# Reading side-chain swaps in a nanobody against a Kazal-type inhibitor

The starting design was a 118-residue nanobody (VHH) that sat against a putative Kazal-type serine protease inhibitor from Rhodnius prolixus, using all three CDRs and part of its framework.

Target sequence: MKLSTSLFSITLVAAFLTVYMFDFGNAQCDGVCTADYTPVCGKRRSSGELRTFGNSCALTRENQCSSGEKWVLLRQGKC

Starting nanobody: QVQLVESGGGLVQAGGSLRLSCAASGSTGPMYQMGWYRQAPGKQRDFLAVIDIDGDTYYADSVKGRFTISRDNAKNTAYLQMNSLKVEDTAVYYCAAIGTGPNAKVYWGQGTQVTVSS

Structure prediction before any mutation:
């Protein structure tokens, strides 16, 4: 007795699509920034803490993926 | 190629108001963060205000209560409403924006002059 290839393929594709759609939001947090060093100085909103990020992607990733208070672009370059 | 163009600067009397605009072009979507900065002659560029893609804002203490940042994501444009202007607000005003994605960059506008006369 053979399992229907058409029905099996449809369910597998649907499962892959749902997994891809579910993981799409997490890809930005799991992604890597480019390796370029174009530093920016971030300022933490609540404390005023300064931090140098290796590039602006690193700053935006920290904001999007961390549960803490967000960082704002204070200036281009190191702090 | 992303470009930022500021507009709305000019000469205004102390106590007056101006509204600056910063339009981003060449991007396929809204900027992650847009902000305003200013530089008076002989001084470093100062942070003023920022608005992120979700509409959250943050202000420097020196302008809080007088300046309001806003954005229109459909137009990829940020605005700075400046009220109760003082002579000390005289500067070149710069827009900056951070794009999205793994190669996100900081983009700067050319600046627009604001002059406040007493």
């Amino acid at each position: 007795m053979k399992l229907s290839t058409s029905l099996f393929s449809i369910t597998l594709v649907a499962a892959f699509l749902t997994v891809y759609m579910f993981d799409f939001g997490n890809a930005q947090c799991d992604g890597v920034c480019t390796a370029d060093y174009t530093p920016v100085c971030g300022k933490r909103r609540s404390s005023g803490e300064l931090r140098t990020f290796g590039n602006s992607c690193a700053l935006t990733r920290e904001n999007q993926c961390s549960s803490g208070e967000k960082w704002v672009l204070l200036r281009q370059g190191k702090c | 190629q992303v470009q930022l163009v500021e507009s709305g600067g000019g000469l205004v009397q102390a106590g007056g108001s101006l509204r600056l605009s910063c339009a981003a072009s060449g991007s396929t979507g809204p900027m992650y963060q847009m902000g305003w900065y200013r530089q008076a002659p002989g001084k470093q560029r100062d942070f003023l205000a920022v608005i992120d893609i979700d509409g959250d804002t943050y202000y420097a203490d020196s302008v809080k209560g007088r300046f309001t940042i806003s954005r229109d994501n459909a137009k990829n444009t940020a605005y700075l409403q400046m009220n109760s202007l003082k002579v000390e607000d005289t500067a070149v005003y710069y827009c900056a924006a951070i794009g999205t994605g793994p190669n996100a960059k900081v983009y700067w506008g050319q600046g627009t002059q604001v002059t406040v006369s007493s």

Numbering is sequential along each chain rather than an antibody scheme, and residues are the binder's unless marked as the target's. All structures and binding outcomes here were computed, not measured.

Framework Y37 and F47, with V50 and Y58 of CDR2, covered the target's V72–L74 strand. D52, D54 and D56 formed salt bridges to target K70, and D52 also reached target R45. Y32 of CDR1 and part of CDR3 met the target helix carrying S56, C57, T60 and Q64. Each mutant was built on the best design so far, the baseline.

## 1. Y58R/V106I

Computed against the baseline, Y58R/V106I was strongly negative for binding. Y58 had rested against target R45 and V72, and V106 in CDR3 against target L73 and Q76. The mutant had no reliable pose. Arginine beside target R45 could have been repelled, though neither swap was tested alone.

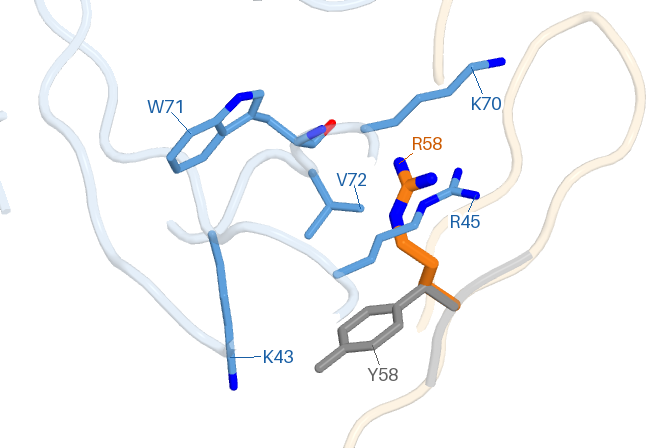
Y58R overlaid on the earlier pose near target R45 and V72, with the old side chain gray, the new one orange and target residues blue. The close-ups each come from a single predicted structure, whose polar contacts are dashed; the text follows the consensus of the predictions, so the two can differ.

## 2. Y58R/A96I

Y58R/A96I greatly weakened predicted binding. A96 in CDR3 had only grazed target L73, and again no dependable pose emerged. The shared arginine was the natural suspect, although a bulkier residue at 96 might also have hurt.

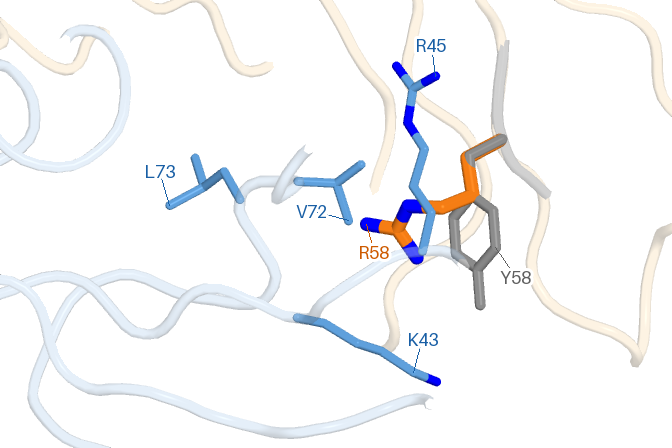
Y58R overlaid on the earlier pose near target K43, R45, V72 and L73.

## 3. G29F/Q33L

With G29F/Q33L in CDR1, modelled binding fell sharply. G29 had made no lasting contact, while Q33 had hydrogen-bonded to the backbone of target L73. Leucine cannot make that side-chain bond, and replacing glycine may have strained the loop, but the pose was too uncertain to tell.

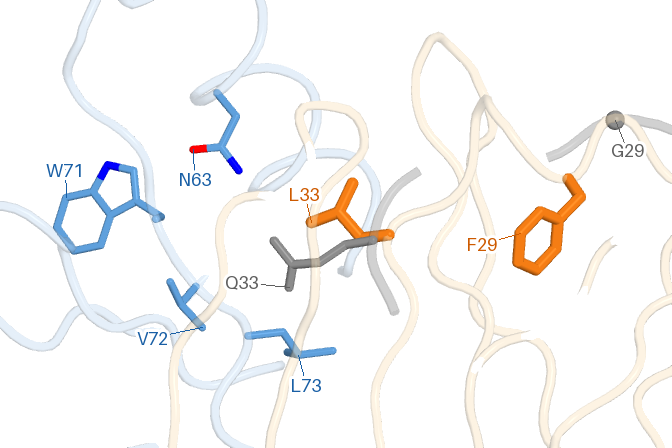
Q33L and G29F with target N63, W71, V72 and L73.

## 4. D52N/P102F

Per the model, D52N/P102F probably lowered affinity. Neutral N52 gave up the salt bridges to target R45 and K70. In CDR3, F102 traded proline's backbone hydrogen bonding with target T34 for contact with target Q28, C33, C57 and R61. The added surface apparently did not repay the lost polar interactions.

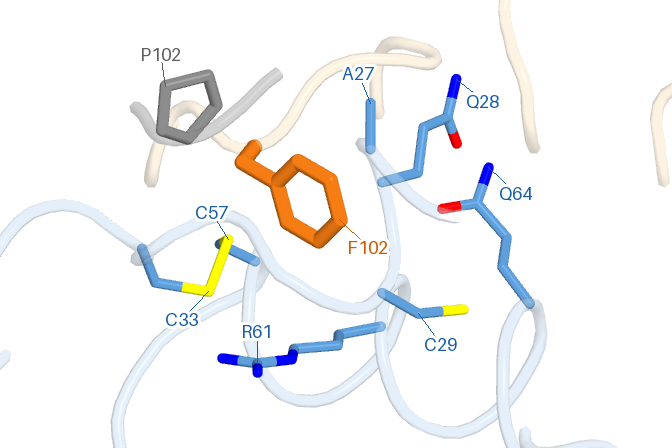
P102F near target Q28, C33, C57 and R61.

## 5. Y32G/V106L

The Y32G/V106L mutant was a better predicted binder and became the baseline. G32 shed tyrosine's contacts with target T60, N63 and Q64. L106 stayed against target L73 and Q76 and added a backbone hydrogen bond to target S56.

Nearby, A104 gained a backbone bond to target C57 and contact with target T60, while P102 lost its backbone-to-backbone bond with target T34. CDR3 seemed to settle toward the helix, though either swap could have contributed.

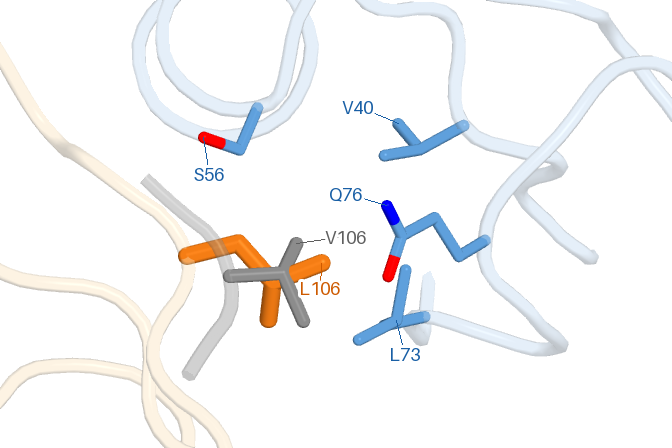
V106L among target V40, S56, L73 and Q76.

## 6. D54T/Y58V

D54T/Y58V came out strongly negative for computed binding. T54 lost the salt bridge to target K70, while V58 still met target R45 and V72. The missing charge and valine's smaller surface were both plausible causes.

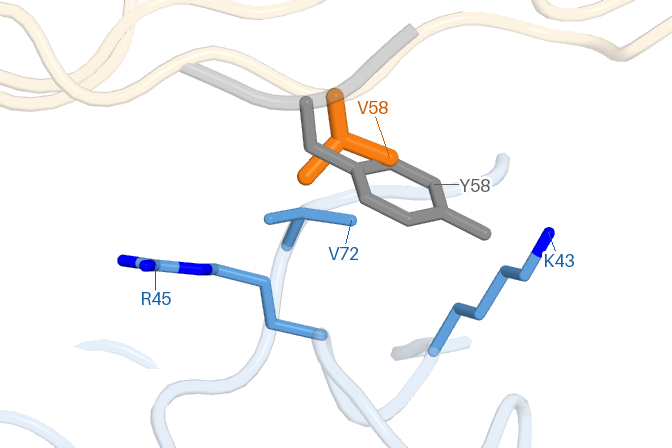
Y58V beside target K43, R45 and V72.

## 7. D52E/N103D

D52E/N103D strengthened predicted binding and was carried forward. The contacts did not explain why. E52 merely brushed target K70, where D52 had formed a salt bridge, and position 103 in CDR3 stayed peripheral. F47 regained contact with target V72, but A104 lost its backbone bond to target C57.

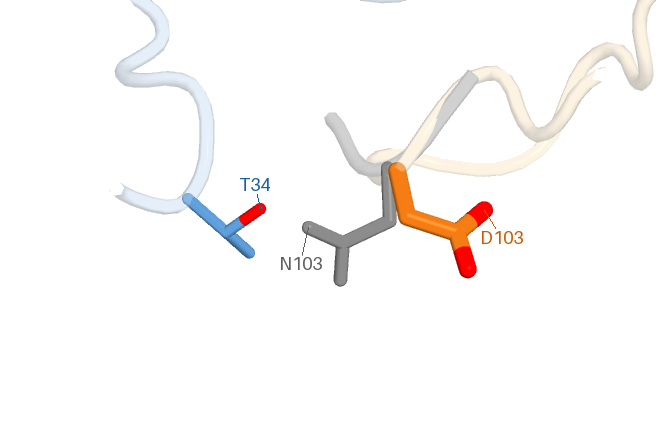
N103D near target T34.

## 8. T57D/A96L

With T57D/A96L in place, predicted binding dropped steeply. D57 in CDR2 lost threonine's backbone hydrogen bond to target R45, and A104 left target T60. Yet L96 and I98 now met target L73, and E52 and D56 gained salt bridges. The contacts alone could not account for so large a fall.

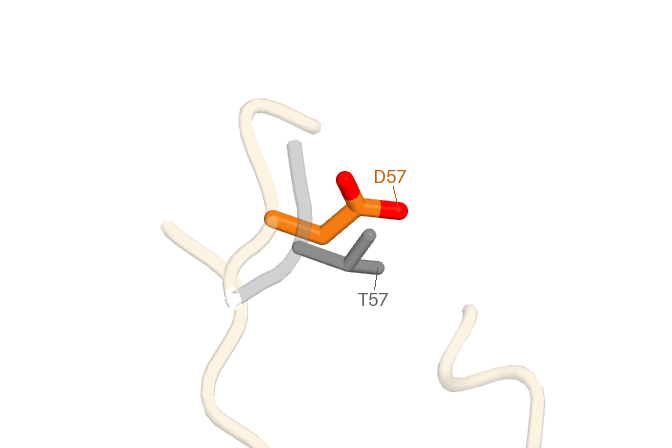
T57D, with no target residue close enough to be drawn.

## 9. V50L/Y58T/L106I

Per the model, V50L/Y58T/L106I probably cut affinity severely. V50 and Y58 had covered target V72, and L106 had covered target L73. Reshaping all three may have spoiled the fit along that strand, but no trustworthy pose was available to show it.

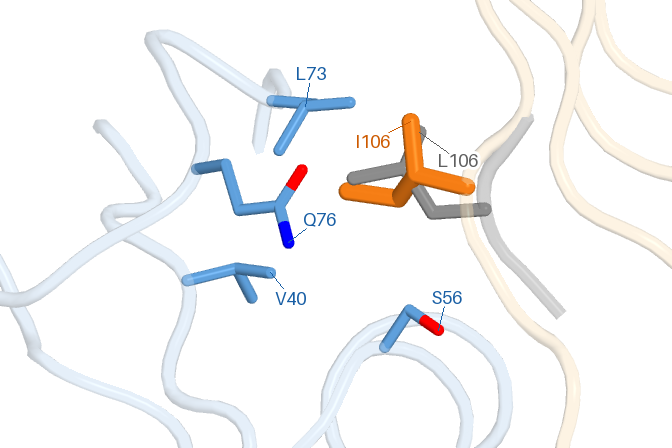
L106I near target V40, S56, L73 and Q76.

## 10. G32Y/Q33M/A104Y

The G32Y/Q33M/A104Y mutant was predicted to bind better and took over as the baseline. The restored Y32 lay against target T60 and Q64. M33 exchanged hydrogen bonds to the backbone of target W71 and L73 for nonpolar contact with that leucine. Y104 kept alanine's contacts with target S56, C57 and T60 and added a hydrogen bond to target Q64.

E52 and D56 also gained salt bridges to target R45 and K70, respectively, while T57 lost its bond to target R45. Fuller coverage of the helix may have helped, but no swap was isolated.

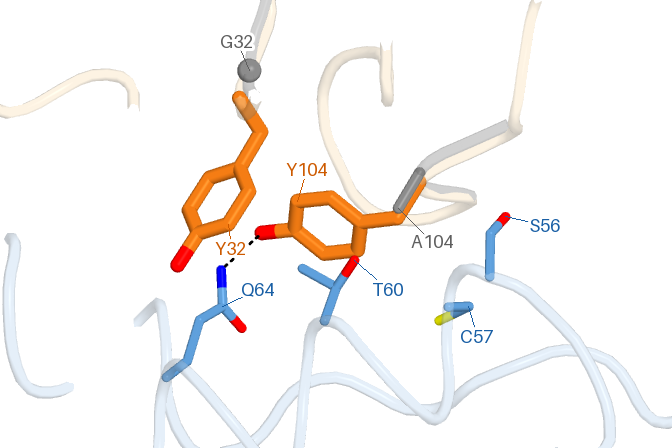
A104Y and G32Y with target S56, C57, T60 and Q64.

## 11. Y58V/Y104D

Computed against the new baseline, Y58V/Y104D was heavily negative for binding. V58 lacked tyrosine's hydrogen bond to the backbone of target R45. D104 kept contact with target C57 but lost target S56, T60 and Q64. Removing both rings probably weakened two separate patches.

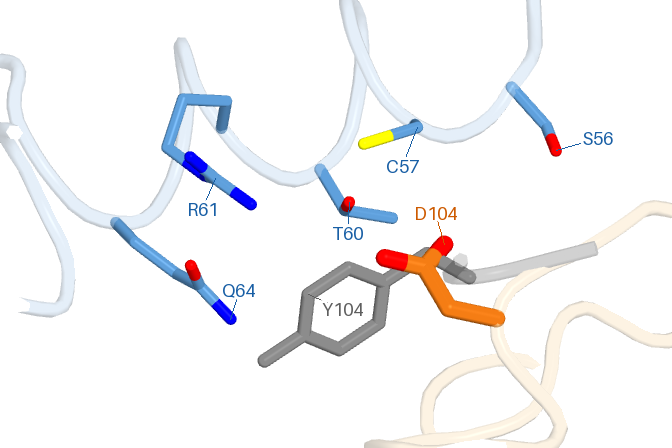
Y104D beside target S56, C57, T60, R61 and Q64.

## 12. Y32T/D103Y

Y32T/D103Y left predicted binding about unchanged, so the baseline stayed. T32 only skimmed target T60 and Q64, while Y103 settled against target T34. Either the changes offset each other or neither position mattered much.

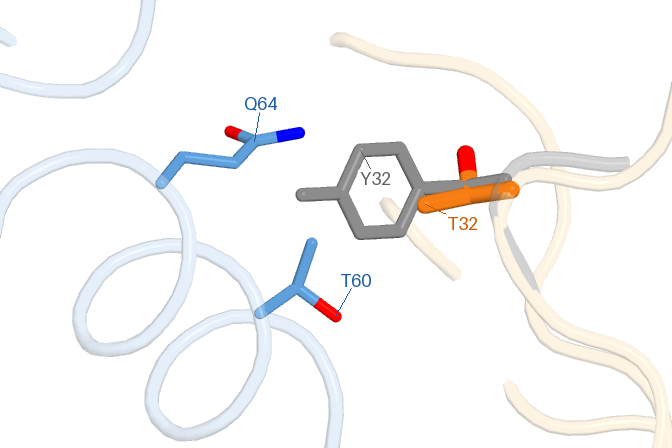
Y32T near target T60 and Q64.

## 13. Y32F/D103E/Y104F

With Y32F/D103E/Y104F, modelled binding stayed roughly level and the baseline was kept. F32 preserved tyrosine's contacts, and E103 remained marginal. F104 lost the hydrogen bond to target Q64 but held target S56, C57 and T60 and reached target R61. The ring at 104 therefore seemed more important than its hydroxyl.

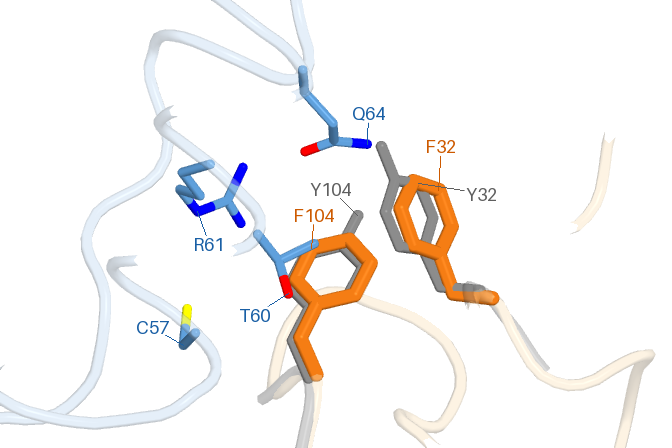
Y104F and Y32F with target C57, T60, R61 and Q64.

## 14. Y32D/Y58V/P102E

Per the model, Y32D/Y58V/P102E probably lowered affinity by a wide margin. D32 hardly reached target T60, and E102 was as peripheral as proline. V58 again lost the bond to target R45. The E52 and D56 salt bridges to target R45 and K70 also disappeared, as did F47's contact with target V72, suggesting a looser CDR2 side.

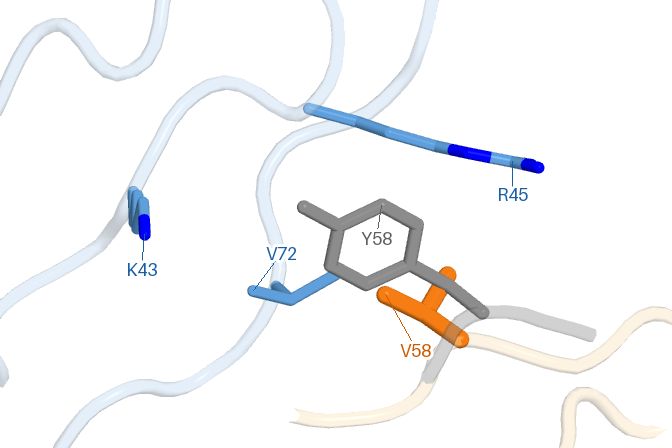
Y58V near target K43, R45 and V72.

## 15. Y58N/L106Y

The Y58N/L106Y mutant was a far worse predicted binder. N58 kept target V72 but lost target R45, and D56 lost its bridge to target K70. Y106 gained target V40 and a hydrogen bond to target Q76 but left target L73, a trade that evidently did not rescue the design.

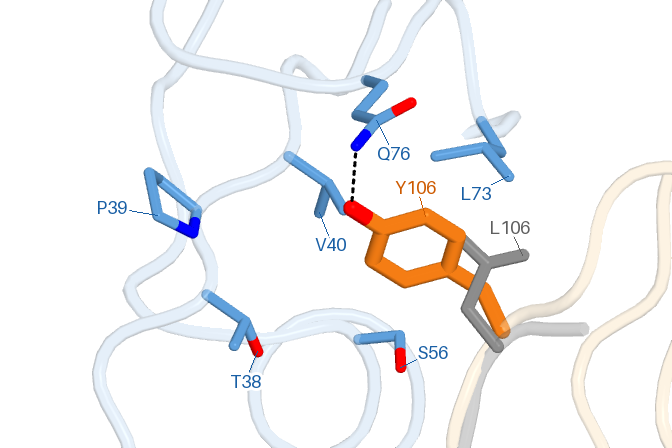
L106Y among target V40, S56, L73 and Q76.

## 16. Y58F/Y104H/L106P

Y58F/Y104H/L106P was strongly negative for computed binding. F58 kept its ring against target R45 and V72 but lost the hydrogen bond. H104 shifted from target C57, T60 and Q64 toward target D36, T38 and N55. P106, lacking a backbone NH, lost its bond to target S56. With CDR3 rearranged, the missing hydroxyl at 58 could not be singled out.

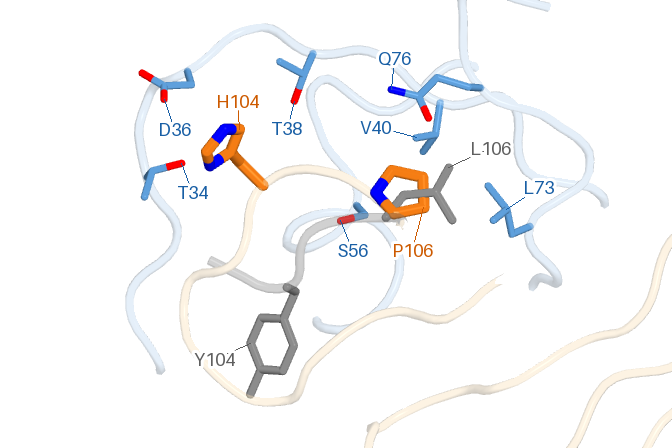
Y104H and L106P near target D36, T38, S56 and L73, with the old binder overlaid on the new pose.

## 17. Y32N/Y58W

Y32N/Y58W left predicted binding essentially unchanged and was not adopted. N32 had little contact with target T60 and Q64, while Y104 gained target R61. W58 covered target R45 and V72 without tyrosine's hydrogen bond, suggesting that a broad aromatic face could suffice.

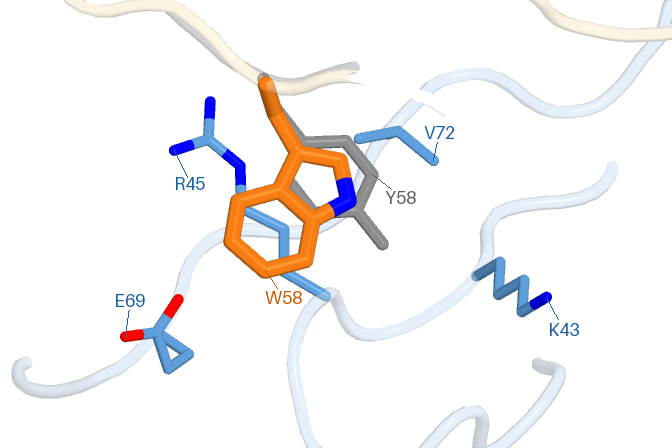
Y58W beside target K43, R45, E69 and V72.

## 18. D56G/Y58G

With D56G/Y58G in place, predicted binding fell. G56 lost the salt bridges to target R45 and K70, and G58 scarcely reached target R45. The drop was milder than in the V58 mutants, so side-chain size alone did not explain the results at 58.

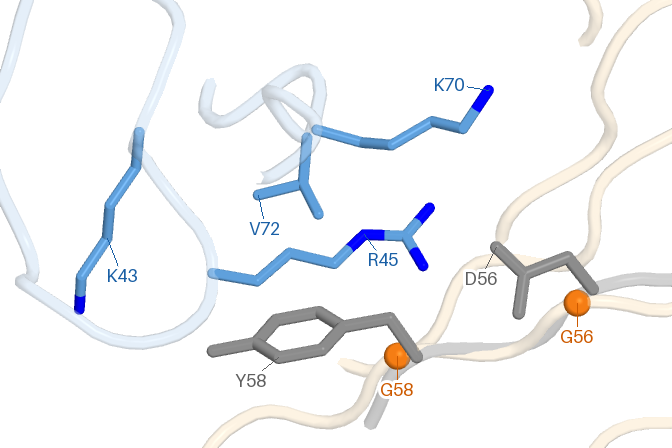
Y58G and D56G near target K43, R45, K70 and V72.

## The best design and what this target wants

Mutant 10 was the best overall, with a confidently modelled interface and far better predicted binding than the start. It carried Q33M/D52E/N103D/A104Y/V106L, with Y32 restored.

Final nanobody: QVQLVESGGGLVQAGGSLRLSCAASGSTGPMYMMGWYRQAPGKQRDFLAVIEIDGDTYYADSVKGRFTISRDNAKNTAYLQMNSLKVEDTAVYYCAAIGTGPDYKLYWGQGTQVTVSS

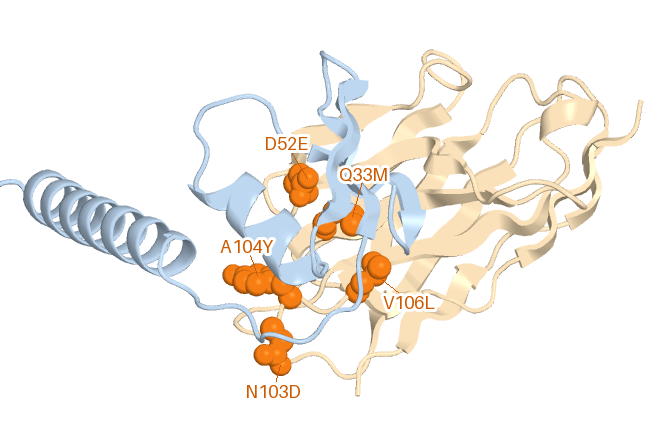
The whole final complex, with the target pale blue, the binder pale orange and side chains that differ from the start as orange spheres.

The predictions favored nonpolar cover for the target's V72–L74 strand, supplied by M33, Y37, F47, V50 and L106. Y37 also hydrogen-bonded to that strand, and W108 to target Q76, though Y37, F47 and W108 were never varied. Against target R45 and V72, they favored tyrosine or tryptophan at 58, with acidic residues at 52 and 56 to meet target R45 and K70.

On the target helix, they favored tyrosine or phenylalanine at 104, with the backbones of 104 and 106 bonding to target S56. Positions 32 and 103 were comparatively tolerant.

The predictions argued against arginine or small side chains at 58, removing CDR2's acids, aspartate or histidine at 104, and replacing L106. Since every mutant combined swaps, those warnings remained inferences, best supported at 58.